The starting design is a nanobody that lies across two helices and the neighbouring strands of a thiol:disulfide interchange protein from Planctomycetia. The structures and outcomes here are computed rather than measured, and every statement about binding comes from a prediction of the interface.

The target sequence is MVHLALAFLFAVTGNSNAPLTYEEAFAKADKEKKPLLILVGARWCASCQVMKRDTIEPMKESGELKDVVVTLIDKDERPELAQQLMKGETLPQVILFSRSGDGWKRLSLTGMQSKPRMVELLGRARVIPTRTLR

The starting nanobody is QVQLQESGGGLVQAGGSLRLSCAASGSSISNMPMGWYRQAPGKQRELVAHSLPGGITDYADSVKGRFTISRDNAKNTVYLQMNSLKPEDTAVYYCNALRLYGSGKEEAYWGQGTQVTVSS

This is the structural model for those sequences.
Amino acid sequence: MVHLALAFLFAVTGNSNAPLTYEEAFAKADKEKKPLLILVGARWCASCQVMKRDTIEPMKESGELKDVVVTLIDKDERPELAQQLMKGETLPQVILFSRSGDGWKRLSLTGMQSKPRMVELLGRARVIPTRTLR
Amino acid sequence: QVQLQESGGGLVQAGGSLRLSCAASGSSISNMPMGWYRQAPGKQRELVAHSLPGGITDYADSVKGRFTISRDNAKNTVYLQMNSLKPEDTAVYYCNALRLYGSGKEEAYWGQGTQVTVSS
Repeated sequence: MVHLALAFLFAVTGNSNAPLTYEEAFAKADKEKKPLLILVGARWCASCQVMKRDTIEPMKESGELKDVVVTLIDKDERPELAQQLMKGETLPQVILFSRSGDGWKRLSLTGMQSKPRMVELLGRARVIPTRTLR
Repeated sequence: QVQLQESGGGLVQAGGSLRLSCAASGSSISNMPMGWYRQAPGKQRELVAHSLPGGITDYADSVKGRFTISRDNAKNTVYLQMNSLKPEDTAVYYCNALRLYGSGKEEAYWGQGTQVTVSS
């Protein structure tokens, strides 16, 4: 019941810290014309938890992901969706869908990734800061 | 409940083409991840192609460039165009749909399968 209590706590603060489901994240990314970053992992995957805690969450807090919609998929909770998204069985997997014309382009990495590799991935997807770029 | 019915399988010569159809009923597939899987005798079922809402598609390496997944949301149907068929493509092909719930849970629906046999 810890998860239920955590969800209640977020609702009480009036600040939405609840993680987006895949479908919510996709809808937001599509509506806002932003890239969609997906981390596929599992609760038993130590490197997945380290990457989430030490790379993804700090990048969210620093604003480095403000122009990217982020979602996490638990392979044990959504095994069929995870199977459709993954390439091979290695966890974690990082999948970036970016806008490409009137469609989407996929870039992906398998295994644990450093922050520099994540920054490189986002740069290849043309994640643009709020200031003017060409 | 979602019901899926595959059709379009059969016997075809190597190098030939087939188009599989997966007609869905009971609910709209427009917001559902859809996939084609196959299972050859004595082998595990494997994902062949998938279509996510919004036109995102991907393929197993063994079929890239030869197979194309598409969907027609108005007809509530998903297709798999299979070109340049090889004997190793021989399998029962299954359509899959995923219903995704706001709770974070999923429910998978499967068709009955359609046999594809590719002769040399």

Numbering runs sequentially along each chain, not by an antibody scheme. The binder's CDR2 sets Leu52 and Ile56 against an aromatic patch formed by target Phe26, Phe97 and Trp104, while its Asp58 forms salt bridges with target Lys87 and Arg106. Binder His50 and Asn96 hydrogen-bond to target Gln84, and CDR3 covers target Arg78 to Leu81. This design is the initial baseline, and all substitutions are in the binder.

The first candidate changes isoleucine 56 to leucine and tyrosine 101 to leucine. By the model, it is less likely to bind, and both are dropped. Ile56 rests on the aromatic patch in the baseline, and the Tyr101 backbone bonds to target Arg78. The candidate has no reliable placement, so the contacts cannot say which substitution is responsible.

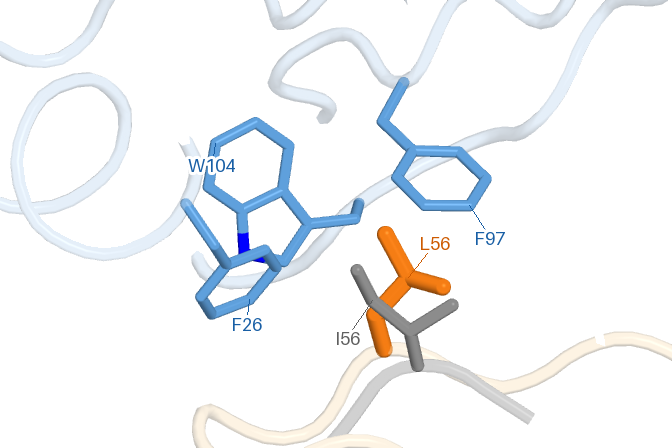
Isoleucine 56 to leucine near target Phe26, Phe97 and Trp104, with the old side chain gray, the new one orange and target residues blue. Throughout, dashed lines are the polar contacts of just the one model drawn; a bond that most other predictions lack is treated as absent in the text.

Next come methionine 34 to isoleucine, proline 53 to leucine and isoleucine 56 to leucine. The model rates this candidate more likely to bind, and it becomes the baseline. Pro53 only grazes target Phe26, whereas Leu53 lies against Tyr22, Glu23 and Phe26. Leu56 keeps target Phe97 and Trp104, and CDR1 position 34 stays marginal. Fuller coverage of the aromatic rings plausibly helps, though no substitution is isolated.

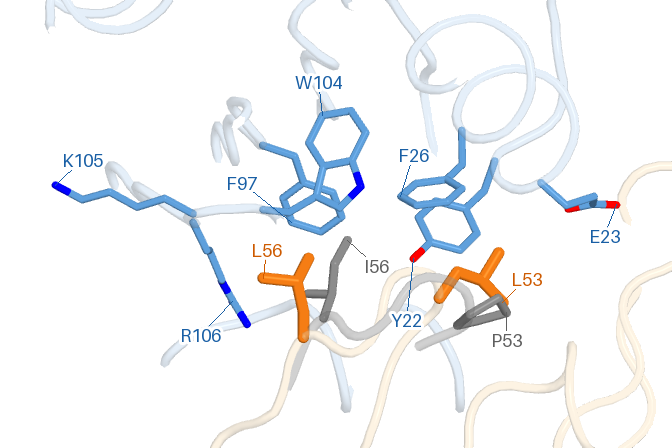
Isoleucine 56 to leucine and proline 53 to leucine, with target Tyr22, Phe26, Phe97 and Trp104.

With methionine 32 to leucine, leucine 56 back to isoleucine and tyrosine 101 to lysine, binding is predicted to be far less likely. No dependable pose emerges. Met32 has no steady contact to lose and isoleucine has already fitted at 56, which casts some suspicion on replacing Tyr101.

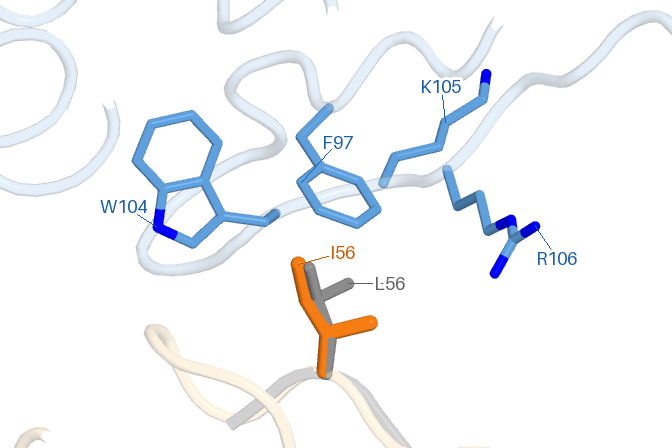
Leucine 56 to isoleucine beside target Phe97 and Trp104.

Isoleucine 34 to glutamine with aspartate 58 to arginine gives a candidate the model finds less likely to bind. Gln34 makes no lasting contact. Arg58 trades the salt bridge to target Lys87 for hydrogen bonds to the backbone of Gln83, Gln84 and Met86, but brings positive charge close to target Arg106. That repulsion may outweigh the new bonds.

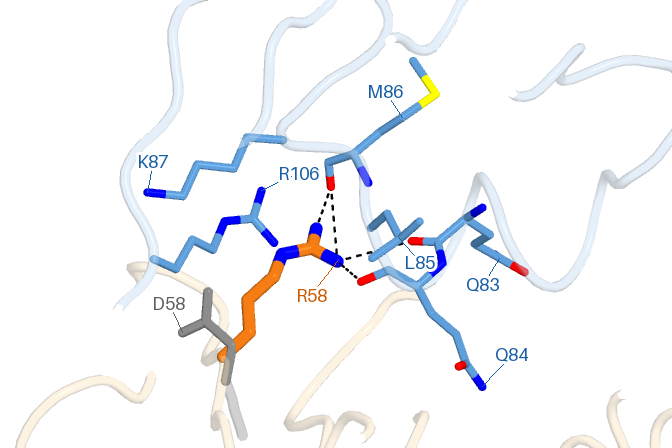
Aspartate 58 to arginine among target Gln83, Gln84, Met86, Lys87 and Arg106.

Changing leucine 100 to valine and glutamate 106 to asparagine makes binding much less likely, by the model. In the baseline, Leu100 touches target Tyr22, Glu23 and Arg78, and Glu106 bonds to the backbone of target Glu80 and Leu81. Shortening both may loosen CDR3, but the resulting pose is too uncertain to read.

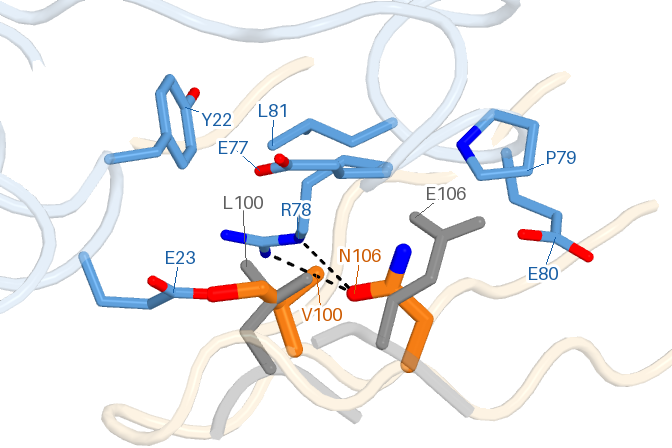
Leucine 100 to valine and glutamate 106 to asparagine, with target Tyr22, Glu23, Arg78, Glu80 and Leu81.

The next candidate carries leucine 52 to tryptophan and glycine 104 to phenylalanine, and is modelled as far less likely to bind. Trp52 reaches target Tyr22, Phe26, Leu81 and Leu85, but gives up Phe97, and binder Leu53 loses target Tyr22. In CDR3, Phe104 lacks the glycine's backbone bond to target Arg78. The added bulk seems to disturb existing contacts.

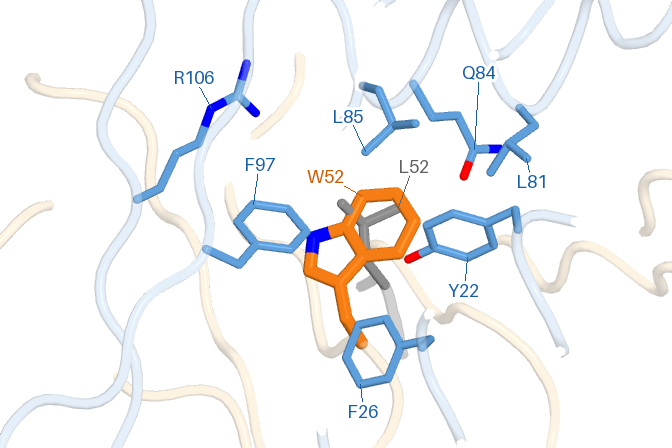
Leucine 52 to tryptophan among target Tyr22, Phe26, Leu81, Gln84, Leu85 and Phe97.

For isoleucine 34 to valine with tyrosine 101 to alanine, the model puts binding as less likely. Position 34 still just brushes target Gln84. Ala101 loses the backbone bond to target Arg78, although binder Glu106 gains a salt bridge there. Since the lost bond is a main-chain one, the tyrosine ring may help by shaping the loop.

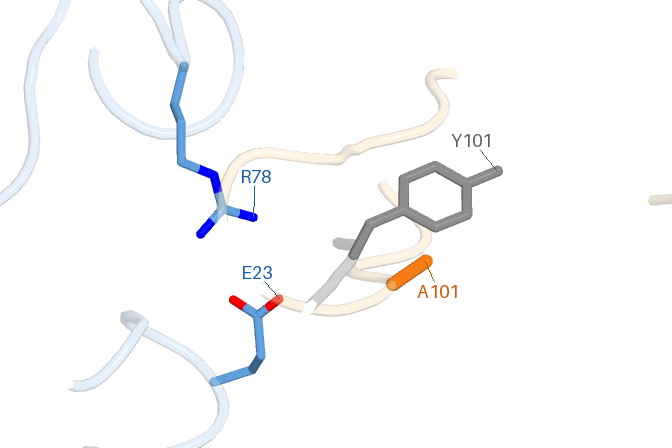
Tyrosine 101 to alanine near target Glu23 and Arg78.

Proline 33 to asparagine, paired with lysine 105 to phenylalanine, leaves the nanobody much less likely to bind in the prediction. Pro33 lightly meets target Leu81 and Gln84 in the baseline, and the Lys105 backbone bonds to target Arg78. Either substitution could alter a loop's shape, but the model offers no trustworthy complex to check.

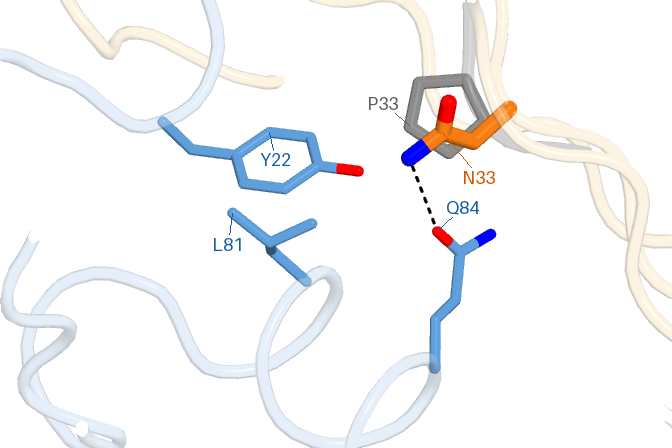
Proline 33 to asparagine near target Tyr22, Leu81 and Gln84.

Glycine 54 to tryptophan and leucine 56 to glutamate follow. By the model, binding is far less likely, and the placement is unresolved. Gly54 skims target Phe26 and Trp104, perhaps leaving no room for an indole. Glutamate would also put a charge where leucine covers target Phe97 and Trp104.

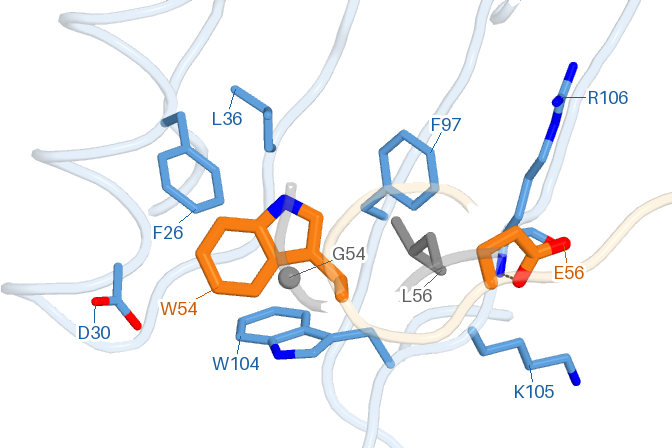
Glycine 54 to tryptophan and leucine 56 to glutamate, with target Phe26, Phe97 and Trp104.

Histidine 50 to alanine together with leucine 100 to isoleucine is more likely to bind, by the model, and both are carried forward. Ala50 gives up the histidine's bond to the backbone of target Gln84 but still touches that residue, and framework Tyr37 now hydrogen-bonds to it. The smaller side chain may let Gln84 settle against the framework. Ile100 exchanges target Tyr22 for Thr21, and several CDR3 hydrogen bonds disappear.

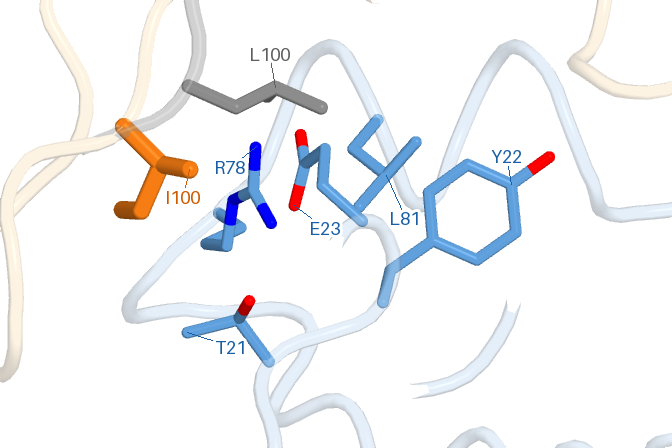
Leucine 100 to isoleucine beside target Thr21, Tyr22, Glu23 and Arg78.

With proline 33 to glycine and alanine 50 to proline, the candidate is predicted to be far less likely to bind. It finds no convincing position. Glycine removes the ring that now meets target Tyr22 and Leu81, while proline could distort the binder strand facing target Gln84.

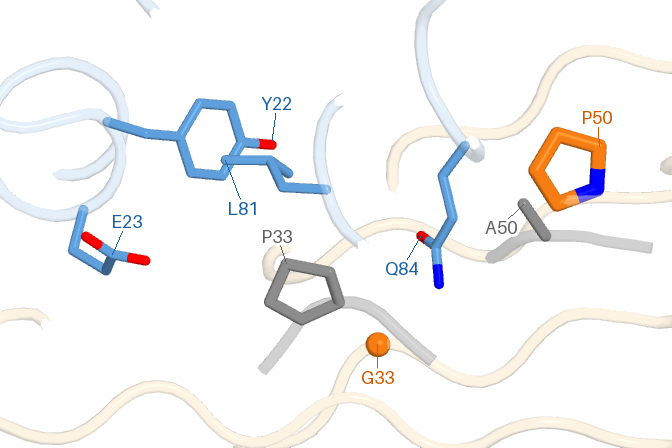
Proline 33 to glycine and alanine 50 to proline, with target Tyr22, Leu81 and Gln84.

The model judges glycine 35 to alanine plus alanine 108 to leucine much less likely to bind. The original residues, in CDR1 and CDR3, only graze target Gln84 and Glu80 respectively. Enlarging them may crowd the interface, though there is no reliable pose to confirm it.

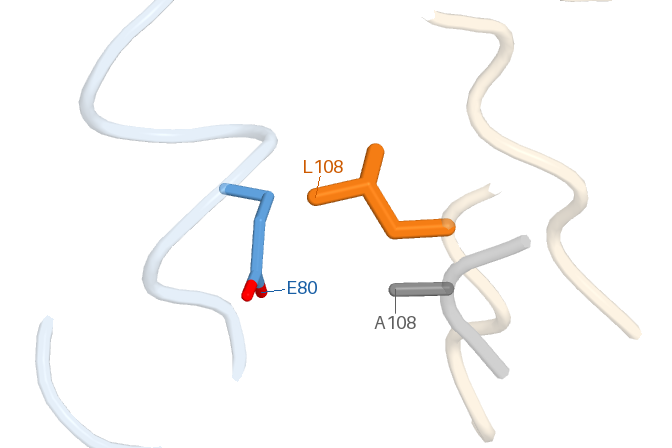
Alanine 108 to leucine near target Glu80.

Isoleucine 34 to valine with isoleucine 100 back to leucine is about as likely to bind, by the model, so the baseline stays. Leu100 regains target Tyr22 and the CDR3 hydrogen bonds return, while binder Pro33 loses that same tyrosine. Val34 remains peripheral. This suggests that the earlier gain owes more to Ala50 than to Ile100.

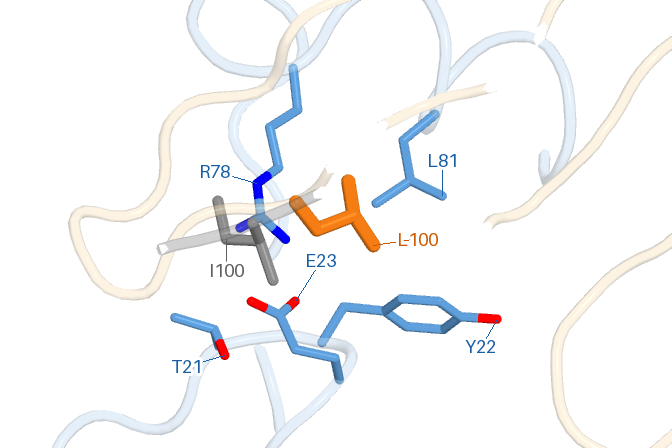
Isoleucine 100 to leucine among target Thr21, Tyr22, Glu23, Arg78 and Leu81.

Proline 33 to serine, isoleucine 34 to serine and isoleucine 100 to valine leave the predicted likelihood of binding essentially unchanged, and are not kept. Ser33 meets target Tyr22 and Leu81 more lightly, Ser34 stays marginal, and Val100 retains target Glu23 and Arg78. Proline 33 is therefore dispensable here, and valine's acceptance at 100 hints that losing Glu106 caused the earlier setback, although the baseline has changed since.

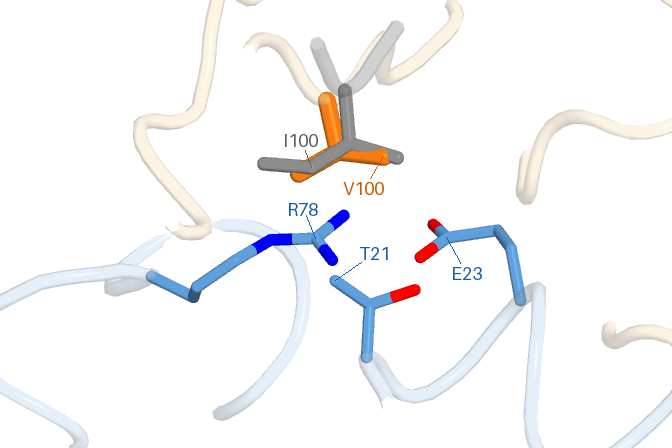
Isoleucine 100 to valine beside target Thr21, Glu23 and Arg78.

Aspartate 58 to glutamine with isoleucine 100 to lysine is more likely to bind, the model says, and becomes the baseline. Gln58 replaces its salt bridges with hydrogen bonds to target Arg106 and the backbone of Gln84, Leu85 and Met86. It reaches the main chain much as arginine does, but without the positive charge. The Lys100 backbone bonds to target Thr21 and Glu23, and the Gly102 backbone to target Glu24. Either substitution could account for the gain.

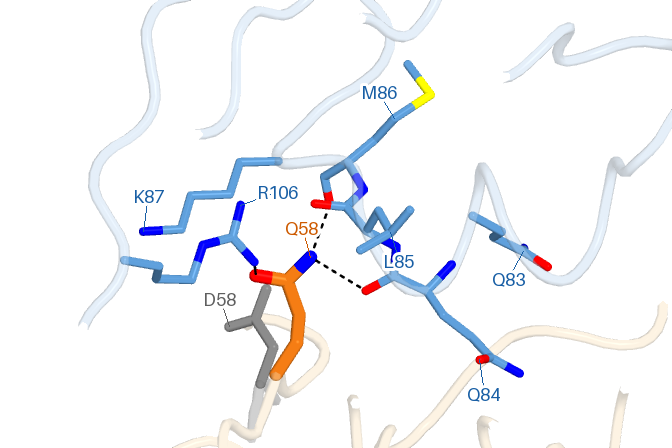
Aspartate 58 to glutamine among target Gln84, Leu85, Met86, Lys87 and Arg106.

After leucine 56 to asparagine and glutamine 58 to phenylalanine, binding is far less likely, by the model. The nanobody adopts a different pose, with Asn56 making no steady contact and Phe58 lying against target Val50 and Arg53. Removing both the hydrophobic contact and the hydrogen-bonding amide probably unseats CDR2.

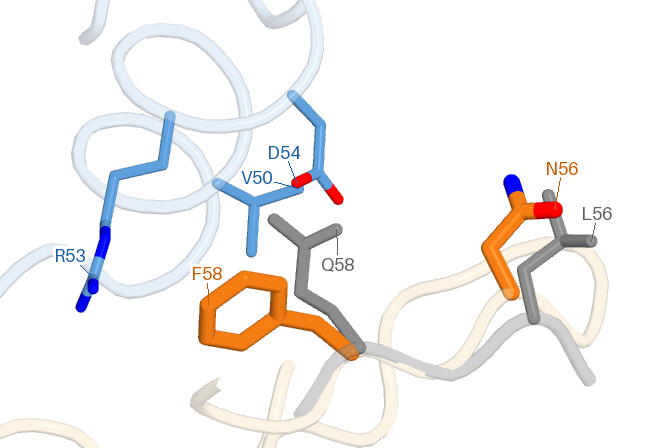
Leucine 56 to asparagine and glutamine 58 to phenylalanine near target Val50, Arg53 and Asp54, with the old binder laid onto the new pose.

Leucine 56 to phenylalanine with serine 103 to valine is predicted to be much less likely to bind. Phe56 keeps target Phe97 but swaps Trp104 and Lys105 for Arg106, and binder Lys100 loses its backbone bonds. CDR3 position 103 has no steady contact either way. The ring may fit the patch poorly, or valine may reshape the loop.

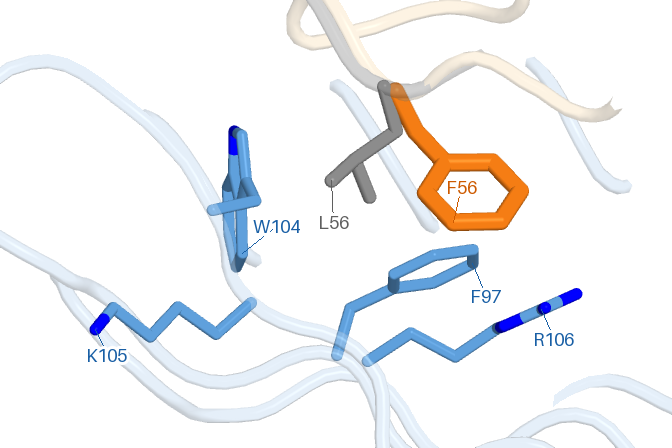
Leucine 56 to phenylalanine beside target Phe97, Trp104, Lys105 and Arg106.

The best design overall is the baseline carrying Ile34, Ala50, Leu53, Leu56, Gln58 and Lys100. By the model, it is far more likely to bind than the start, and its interface is predicted with confidence.

Its sequence is QVQLQESGGGLVQAGGSLRLSCAASGSSISNMPIGWYRQAPGKQRELVAASLLGGLTQYADSVKGRFTISRDNAKNTVYLQMNSLKPEDTAVYYCNALRKYGSGKEEAYWGQGTQVTVSS

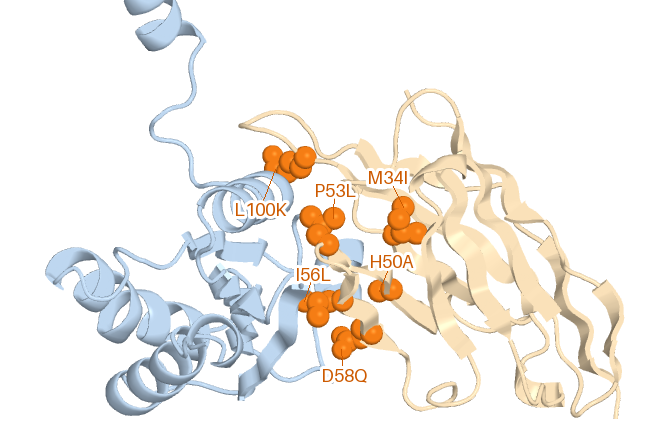
The final complex, with the target pale blue, the binder pale orange and side chains that differ from the start as orange spheres.

For this target, the predictions favor aliphatic side chains in CDR2, with leucines at binder positions 52, 53 and 56 covering target Leu85, Tyr22, Phe26, Phe97 and Trp104. They favor a small residue at 50, with binder Tyr37 and Asn96 bonding to target Gln84, and a neutral amide at 58 to meet the target backbone and Arg106. In CDR3 they favor keeping Tyr101 and Glu106, near target Glu23 and Arg78. Position 100 accepts several aliphatic residues, with lysine in the best design, and position 34 appears fairly tolerant.

The things to avoid, inferred from combined substitutions, are large rings at binder positions 52, 54, 56 and 58, polar residues at 56, positive charge at 58, proline at 50, and extra bulk at 35, 104 and 108.